# Designing a Minibinder against a Bacterial DUF3225 Domain-Containing Protein

The target is a DUF3225 domain-containing protein from Bacteria; the stretch used here may be one domain of it. The binder is a minibinder of 93 residues. Both the structures and the effects on binding described below were computed by a structure prediction model, not measured at the bench.

Target sequence: MSFTIRPLLFGLLLLNCAPARAATEAHVAADIRATLMAQVEAWNTGDVAKFMEFYLKSDALRFASGGSITYGWRTTLERYQKHYPDKATMGTLAFTLHEIEVLTPDTALVFGKWELTRAQDKPWGLFTLVMKKTADGWRVASDHTSSAAKS

Starting binder sequence: MEIEIKLPKNATLDELIKILRRVFDELHEEYKGNSKKVKKAFDEVREEIIKEIKKANPDLSDFKILKAIGTAKFEYEEEVAEEEIEKEKKKKQ

The starting design met the target through its second and third helices. The modelled site was mostly helical on the target's side, with a strand contribution that included the target's Arg139. It mixed greasy and charged residues, so the binder needed both kinds of partner.

On helix 3, the binder's Phe74 lay against the target's Ala30, Arg33, Ala34 and Met37, while Phe63 met Glu53, Phe54 and Arg139. Between them, Leu66 covered Glu41, Ala42, Lys50 and Phe54. Lys67 formed a salt bridge with Asp31, and Lys73 formed one with Glu41. On helix 2, Arg46 also paired with the target's Glu41 and hydrogen-bonded to the backbone of Asn44, while Glu47 rested on Thr45. Two places looked less comfortable: the binder's Asp43 sat near Glu41, and its Lys54 near Lys50, each facing a charge of its own sign.

Each trial below was compared with the incumbent, the best design up to that point.

**Trial 1.** The edit was Asp43Phe, on helix 2. The acidic Asp43 sat near the target's Glu41, a repulsive pairing, and the edit replaced it with a large, uncharged aromatic ring. With Asp43Phe, this binder was predicted to grip the target far worse, and the starting design stayed the incumbent. Phe43 made only slight contact with the target's Asn44, and the whole pose shifted. Asp62 lost Lys50 and moved near Glu53, another acid; Leu66 lost Glu41, and Lys67 lost Ala34. Probably the bulky ring found no greasy surface to cover here, so removing the repulsion brought no net gain.

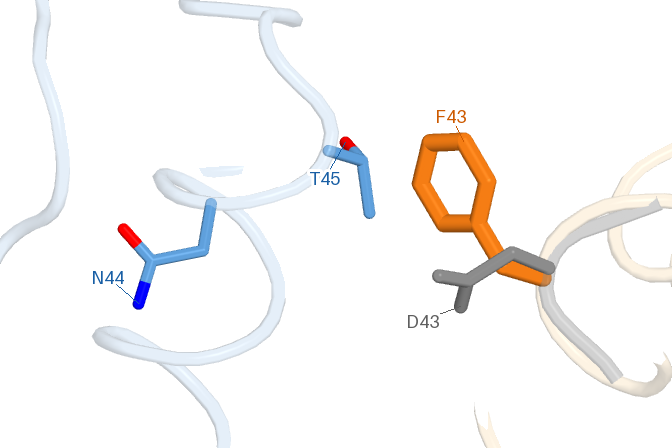
Asp43Phe, with the old binder laid onto the new pose: old side chain gray, new one orange, and the target's Asn44 and Thr45 blue. Throughout, dashed lines are the polar contacts of just the one model drawn; some don't hold up in repeat predictions, and the text doesn't count them.

**Trial 2.** The edit was Ile69Val, on helix 3. Ile69 rested against the target's Glu41, and valine keeps the branched, greasy character with one carbon fewer. Predicted consequence of Ile69Val: weakened binding. The incumbent was unchanged. Val69 still touched Glu41, and the binder's Arg46 gained packing against that same residue. The listed contacts therefore do not explain the loss; the smaller side chain may simply have filled its space less well.

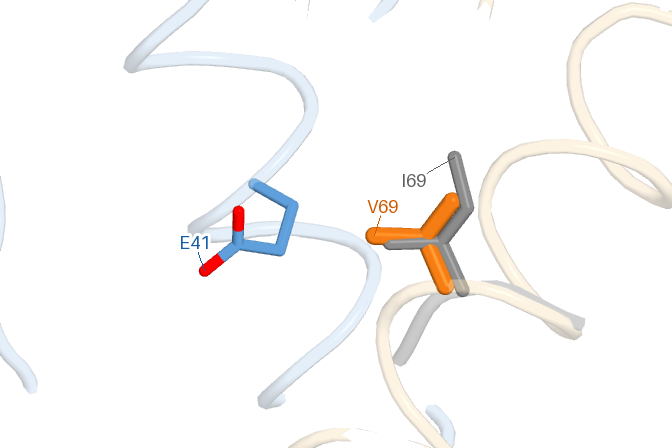
Close-up of Ile69Val beside the target's Glu41.

**Trial 3.** The edit was Leu66Met, in the middle of the helix 3 contact surface. Leu66 covered the target's Glu41, Ala42, Lys50 and Phe54, a patch with both greasy and charged members. Substitution Leu66Met, predicted standing against the incumbent: outperforms it. The Met66 design became the new incumbent. Met66 touched the same four target residues as leucine had. The contact list therefore does not show where the gain came from, though methionine's longer, more flexible chain may have suited this uneven patch better.

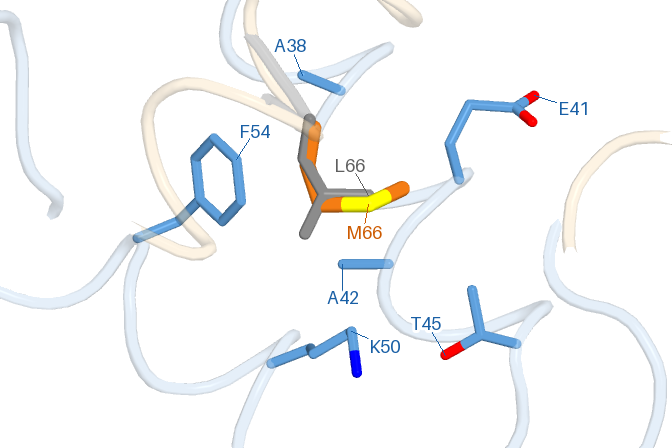
Close-up of Leu66Met with the target's Glu41, Ala42, Lys50 and Phe54 among the residues drawn.

**Trial 4.** The edit was Ile69Leu, made on the Met66 design. Ile69 again lay against the target's Glu41; leucine has the same number of carbons but branches at a different point. With Ile69Leu, this binder was predicted to grip the target worse, and the incumbent stayed in place. Leu69 kept no lasting contact with the target, and the pose shifted. Met66 picked up Thr45, but Glu47 lost Thr45 and Lys73 lost its packing on Met37. Since size was unchanged, the shape of the side chain probably mattered.

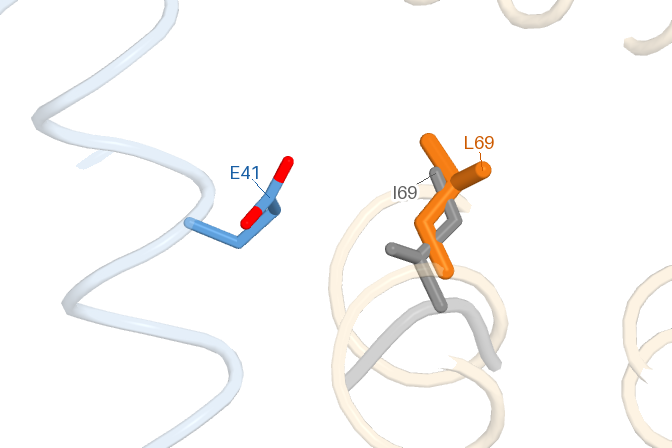
Close-up of Ile69Leu beside the target's Glu41.

**Trial 5.** The edit was Gly70Val, on helix 3. Gly70, with no side chain, passed close to the target's Ala34, Met37, Ala38 and Glu41 with only light contact. Predicted consequence of Gly70Val: severely weakened binding. The incumbent was kept. Val70 did press against Met37, Ala38 and Glu41, but the pose shifted. Phe63 gained Thr35, while Met66 lost Lys50 and Lys67 lost both Ala34 and its hydrogen bond to Thr35. A likely reading is that the added bulk needed room the close approach did not offer, so local contact was bought at the expense of its neighbours.

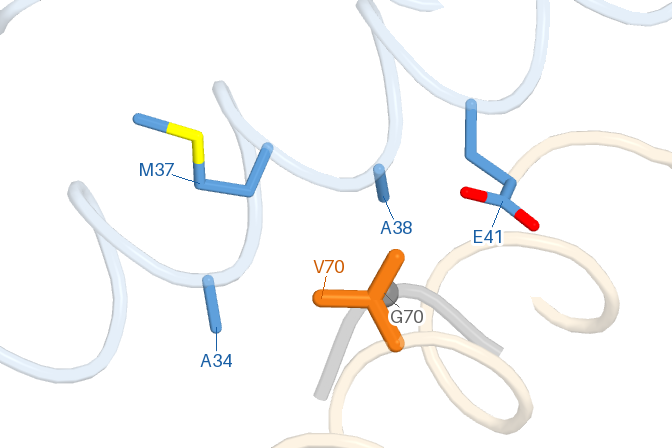
Close-up of Gly70Val with the target's Ala34, Met37, Ala38 and Glu41.

**Trial 6.** The edit was Glu47Ala, on helix 2. Glu47 rested on the target's Thr45, and alanine removes both its charge and most of its reach. Substitution Glu47Ala, predicted standing against the incumbent: matches it. The incumbent was retained. Ala47 had no lasting contact with the target, but Met66 now reached Thr45. That replacement contact may have offset the loss, which suggests that the glutamate's charge was contributing little.

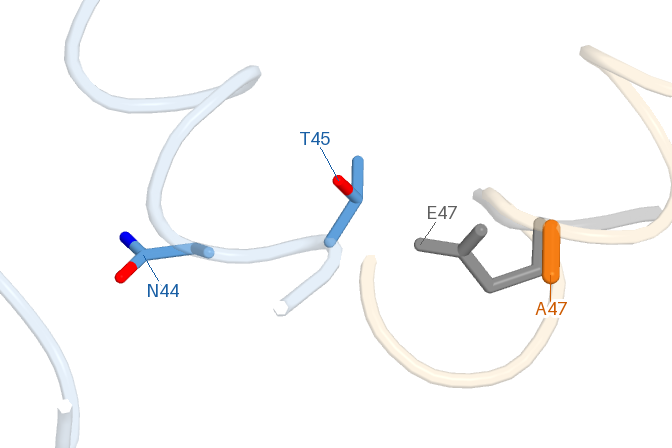
Close-up of Glu47Ala with the target's Asn44 and Thr45.

**Trial 7.** The edit was Phe74Asp, on helix 3. The ring of Phe74 lay across the target's Ala30, Arg33, Ala34 and Met37, a largely greasy patch with one basic residue at hand. With Phe74Asp, this binder was predicted to grip the target far worse, so the incumbent stood. The model could not place the variant reliably, and no new contacts can be read from it. Losing a broad aromatic surface for a small, charged group is the probable cause; the nearby Arg33 evidently did not compensate.

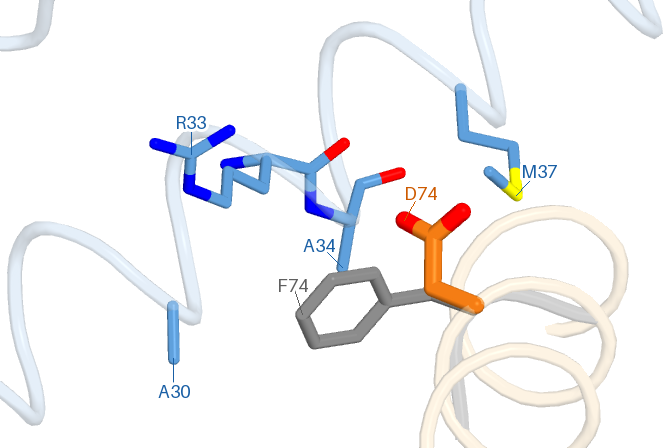
Phe74Asp laid onto the earlier design's pose, with the target's Ala30, Arg33, Ala34 and Met37.

**Trial 8.** The edit was Lys73Arg, on helix 3. Lys73 made a salt bridge with the target's Glu41 and also lay along Met37. Arginine keeps the positive charge on a larger head group. Predicted consequence of Lys73Arg: preserved binding. The incumbent was not replaced. Arg73 kept the salt bridge and both packing contacts. The shared positive charge probably accounts for the similar result.

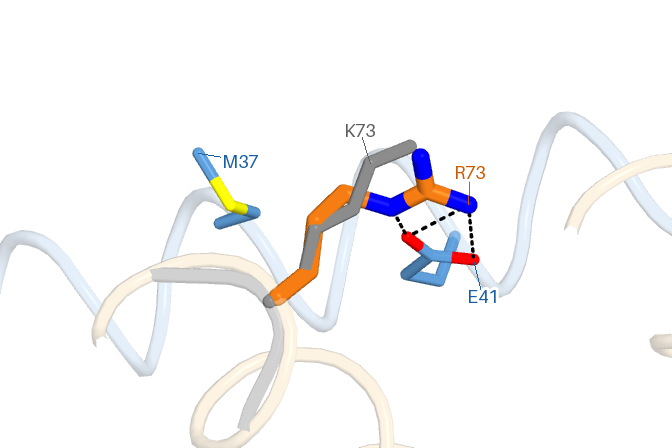
Close-up of Lys73Arg with the target's Met37 and Glu41.

**Trial 9.** The edit was Ile50Leu, on helix 2. Ile50 sat at the margin of the interface, with only a glancing contact to the target's Thr45. Substitution Ile50Leu, predicted standing against the incumbent: underperforms it. The incumbent remained. Leu50 made the same glancing contact, and Met66 gained Thr45. Nothing in these contacts explains the drop.

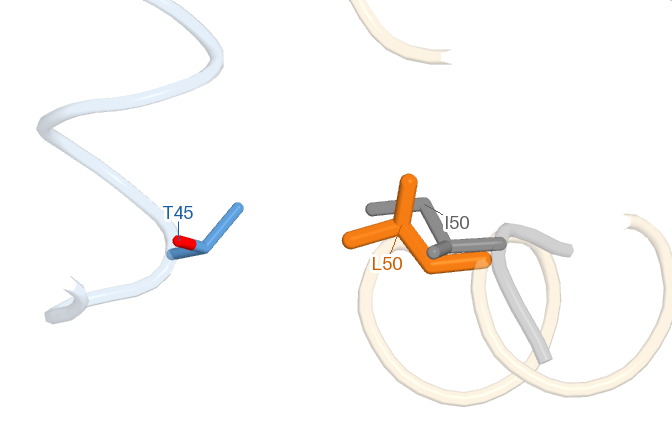
Close-up of Ile50Leu beside the target's Thr45.

**Trial 10.** The edit was Glu77Met, on helix 3. Glu77 lay against the target's Met37, an acidic side chain beside a greasy one. Methionine offered a greasy match instead. With Glu77Met, this binder was predicted to grip the target about the same, and the incumbent was kept. Met77 held the same contact with Met37. The carbon chain of glutamate can also lie against a greasy neighbour, which may be why the exchange made little difference.

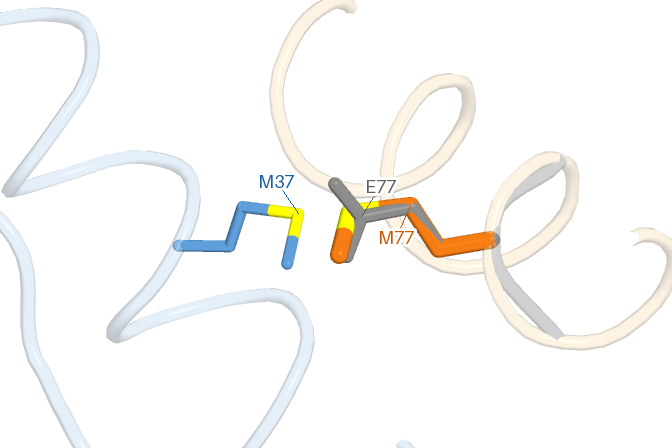
Close-up of Glu77Met beside the target's Met37.

**Trial 11.** The edit was Gly70Ile, which put a still larger branched side chain than valine where Gly70 lightly approached the target's Ala34, Met37, Ala38 and Glu41. Predicted consequence of Gly70Ile: severely weakened binding. The incumbent was unchanged. Ile70 pressed on Met37 and Ala38, and Phe63 gained Thr35. In exchange, Met66 lost Lys50, Lys67 lost its hydrogen bond to Thr35, and Thr71 lost Ala34. As with valine, crowding is the likely explanation.

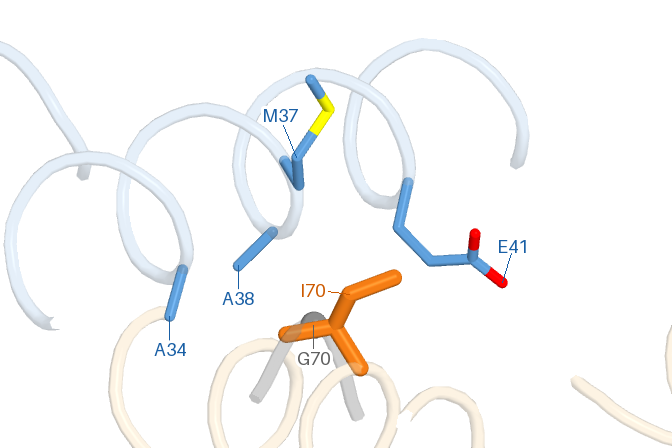
Close-up of Gly70Ile with the target's Ala34, Met37, Ala38 and Glu41.

**Trial 12.** The edit was Lys67Tyr, on helix 3. Lys67 did several jobs: a salt bridge with the target's Asp31, a hydrogen bond to Thr35, and packing on Ala34 and Thr35. Substitution Lys67Tyr, predicted standing against the incumbent: falls far short of it. The incumbent stayed. Tyr67 still covered Ala34 and Thr35, but the salt bridge and hydrogen bond were gone. Nearby, Thr71 and Phe74 lost Ala34, and Lys73 lost its packing on Met37. The missing positive charge opposite Asp31 is a plausible cause, since the packing at this position survived.

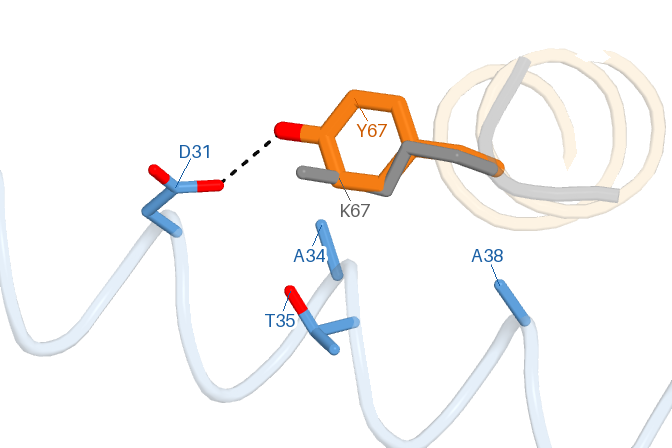
Close-up of Lys67Tyr with the target's Asp31, Ala34, Thr35 and Ala38.

**Trial 13.** The edit was Lys67Asn, at the same position and against the same partners: the target's Asp31, Ala34 and Thr35. Asparagine is polar but shorter than lysine and uncharged. With Lys67Asn, this binder was predicted to grip the target far worse, and the incumbent held. The predicted placement was too uncertain for any contacts to be read. Asparagine cannot form the salt bridge with Asp31, which fits the result seen with tyrosine.

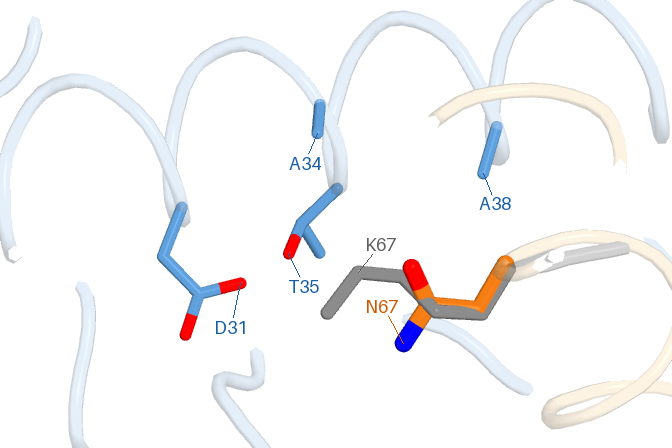
Lys67Asn laid onto the earlier design's pose, with the target's Asp31, Ala34, Thr35 and Ala38.

**Trial 14.** The edit was Met66Asn, on helix 3. Met66 covered the target's Glu41, Ala42, Lys50 and Phe54, and asparagine is both shorter and more polar. Predicted consequence of Met66Asn: severely weakened binding. The incumbent was retained. Again the model gave no dependable placement, so there are no new contacts to interpret. The loss of greasy surface facing Ala42 and Phe54 probably contributed.

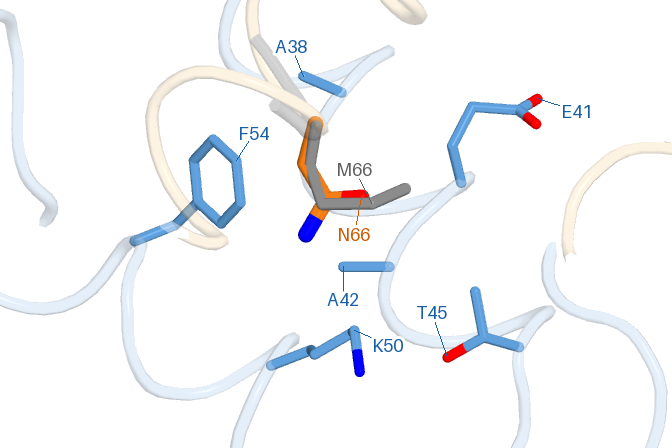
Met66Asn laid onto the earlier design's pose, with the target's Glu41, Ala42, Lys50 and Phe54 among the residues drawn.

**Trial 15.** The edit was Glu77Pro, on helix 3. Glu77 touched the target's Met37, as before, and proline is a residue that generally disrupts a helix. Substitution Glu77Pro, predicted standing against the incumbent: falls far short of it. The incumbent was not displaced. Pro77 had no lasting contact with the target. Met66 gained Thr45, but Glu47 lost Thr45, Thr71 lost Ala34, and Lys73 lost its packing on Met37. A disturbed helix would fit losses that spread beyond the edited position.

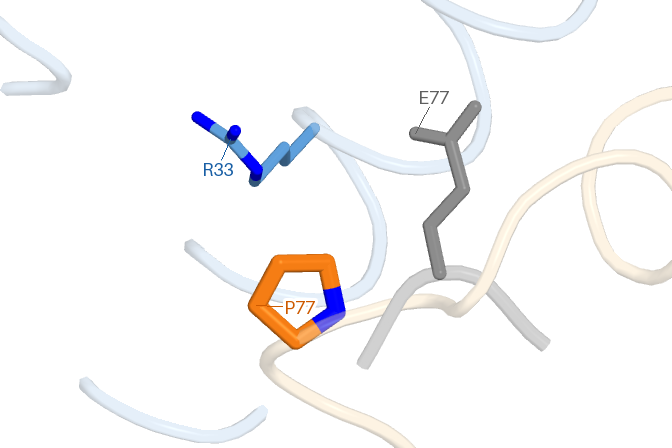
Glu77Pro, with the old binder laid onto the new pose, and the target's Arg33.

**Trial 16.** The edit was Glu47Asn, on helix 2. Glu47 rested on the target's Thr45; asparagine is shorter and neutral but still polar. With Glu47Asn, this binder was predicted to grip the target better, and the design carrying Met66 and Asn47 became the incumbent. The side chain of Asn47 hydrogen-bonded to the backbone of Thr45 while still touching that residue, and Met66 also gained Thr45. Because Met66 made the same gain with alanine at position 47, without a predicted improvement, the new hydrogen bond is the likelier source of the benefit.

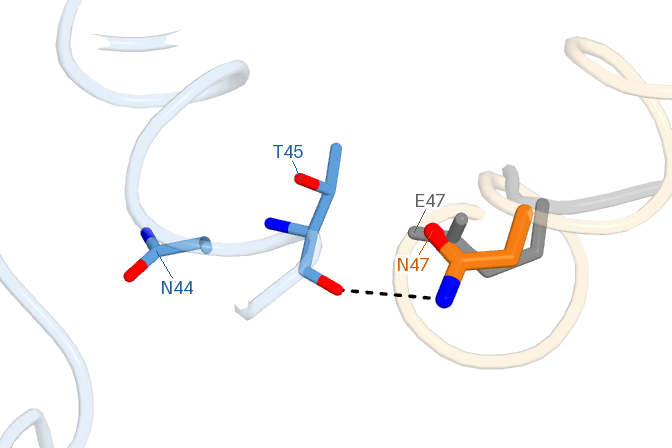
Close-up of Glu47Asn with the target's Asn44 and Thr45.

**Trial 17.** The edit was Phe74Asp, now made on the Met66 and Asn47 design. Phe74 still lay across the target's Ala30, Arg33, Ala34 and Met37. Predicted consequence of Phe74Asp: severely weakened binding. The incumbent stayed as it was. The variant once more lacked a trustworthy placement. The improved surroundings did not rescue it, consistent with a need for greasy, aromatic surface at this position.

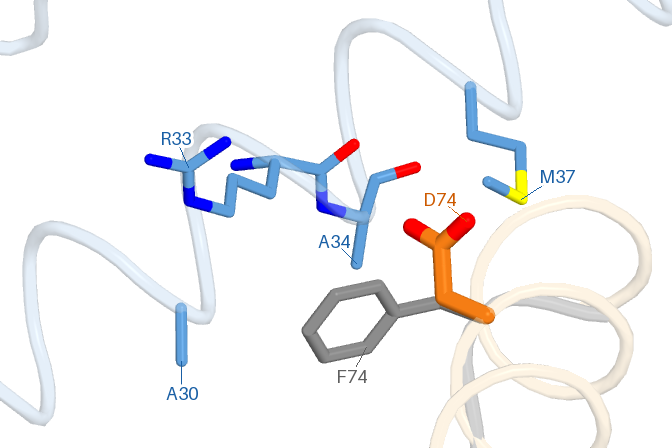
Phe74Asp laid onto the earlier design's pose, with the target's Ala30, Arg33, Ala34 and Met37.

The overall best design was therefore the starting binder with Leu66Met/Glu47Asn, predicted to bind better than the start.

Final binder sequence: MEIEIKLPKNATLDELIKILRRVFDELHEEYKGNSKKVKKAFDEVRNEIIKEIKKANPDLSDFKIMKAIGTAKFEYEEEVAEEEIEKEKKKKQ

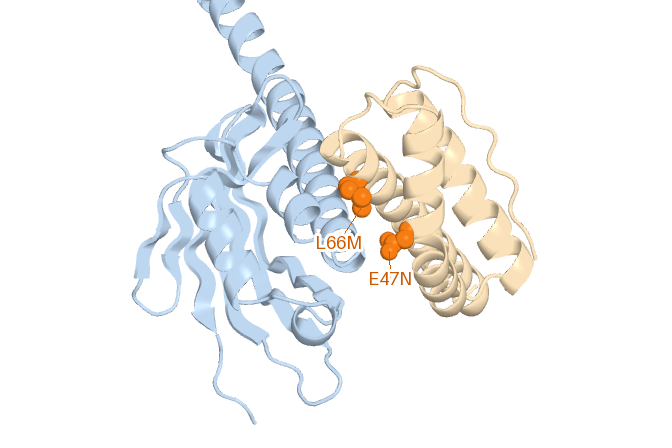
The whole final complex, with the target pale blue, the binder pale orange, and the side chains that differ from the start shown as orange spheres.

**What this target wants from a binder**

The predictions favor a helix 3 that combines greasy cover with well-placed positive charge. Position 74 calls for a broad greasy side chain against the target's Ala30, Ala34 and Met37; phenylalanine served, aspartate failed twice, and other aromatics were not tried. Position 66 favors methionine over leucine, and asparagine should be avoided. Position 67 favors lysine, which can pair with the target's Asp31; neither tyrosine nor asparagine replaced it. At position 73, lysine and arginine both kept the salt bridge with the target's Glu41 and were predicted to be equivalent.

Shape and space matter too. Glycine is favored at position 70, where valine and isoleucine both cost a great deal, even though they touched more of the target locally. Isoleucine is favored at position 69 over valine and leucine, and at position 50 over leucine, though the contacts explain these preferences poorly. Position 77 tolerated glutamate or methionine but not proline.

On helix 2, a small polar side chain at position 47 is favored: asparagine could hydrogen-bond to the backbone of the target's Thr45, whereas alanine merely matched glutamate. Position 43 is less settled. Phenylalanine was a poor choice there, but aspartate still faces the target's Glu41, and no small neutral or basic residue was tested. The binder's Arg46, Lys54, Asp62 and Phe63 were never edited, so their importance is suggested only by their modelled contacts.

The broader lesson is to judge an edit by the whole interface. Several edits gained a contact in one place and were still predicted to bind worse, often while neighbouring contacts disappeared.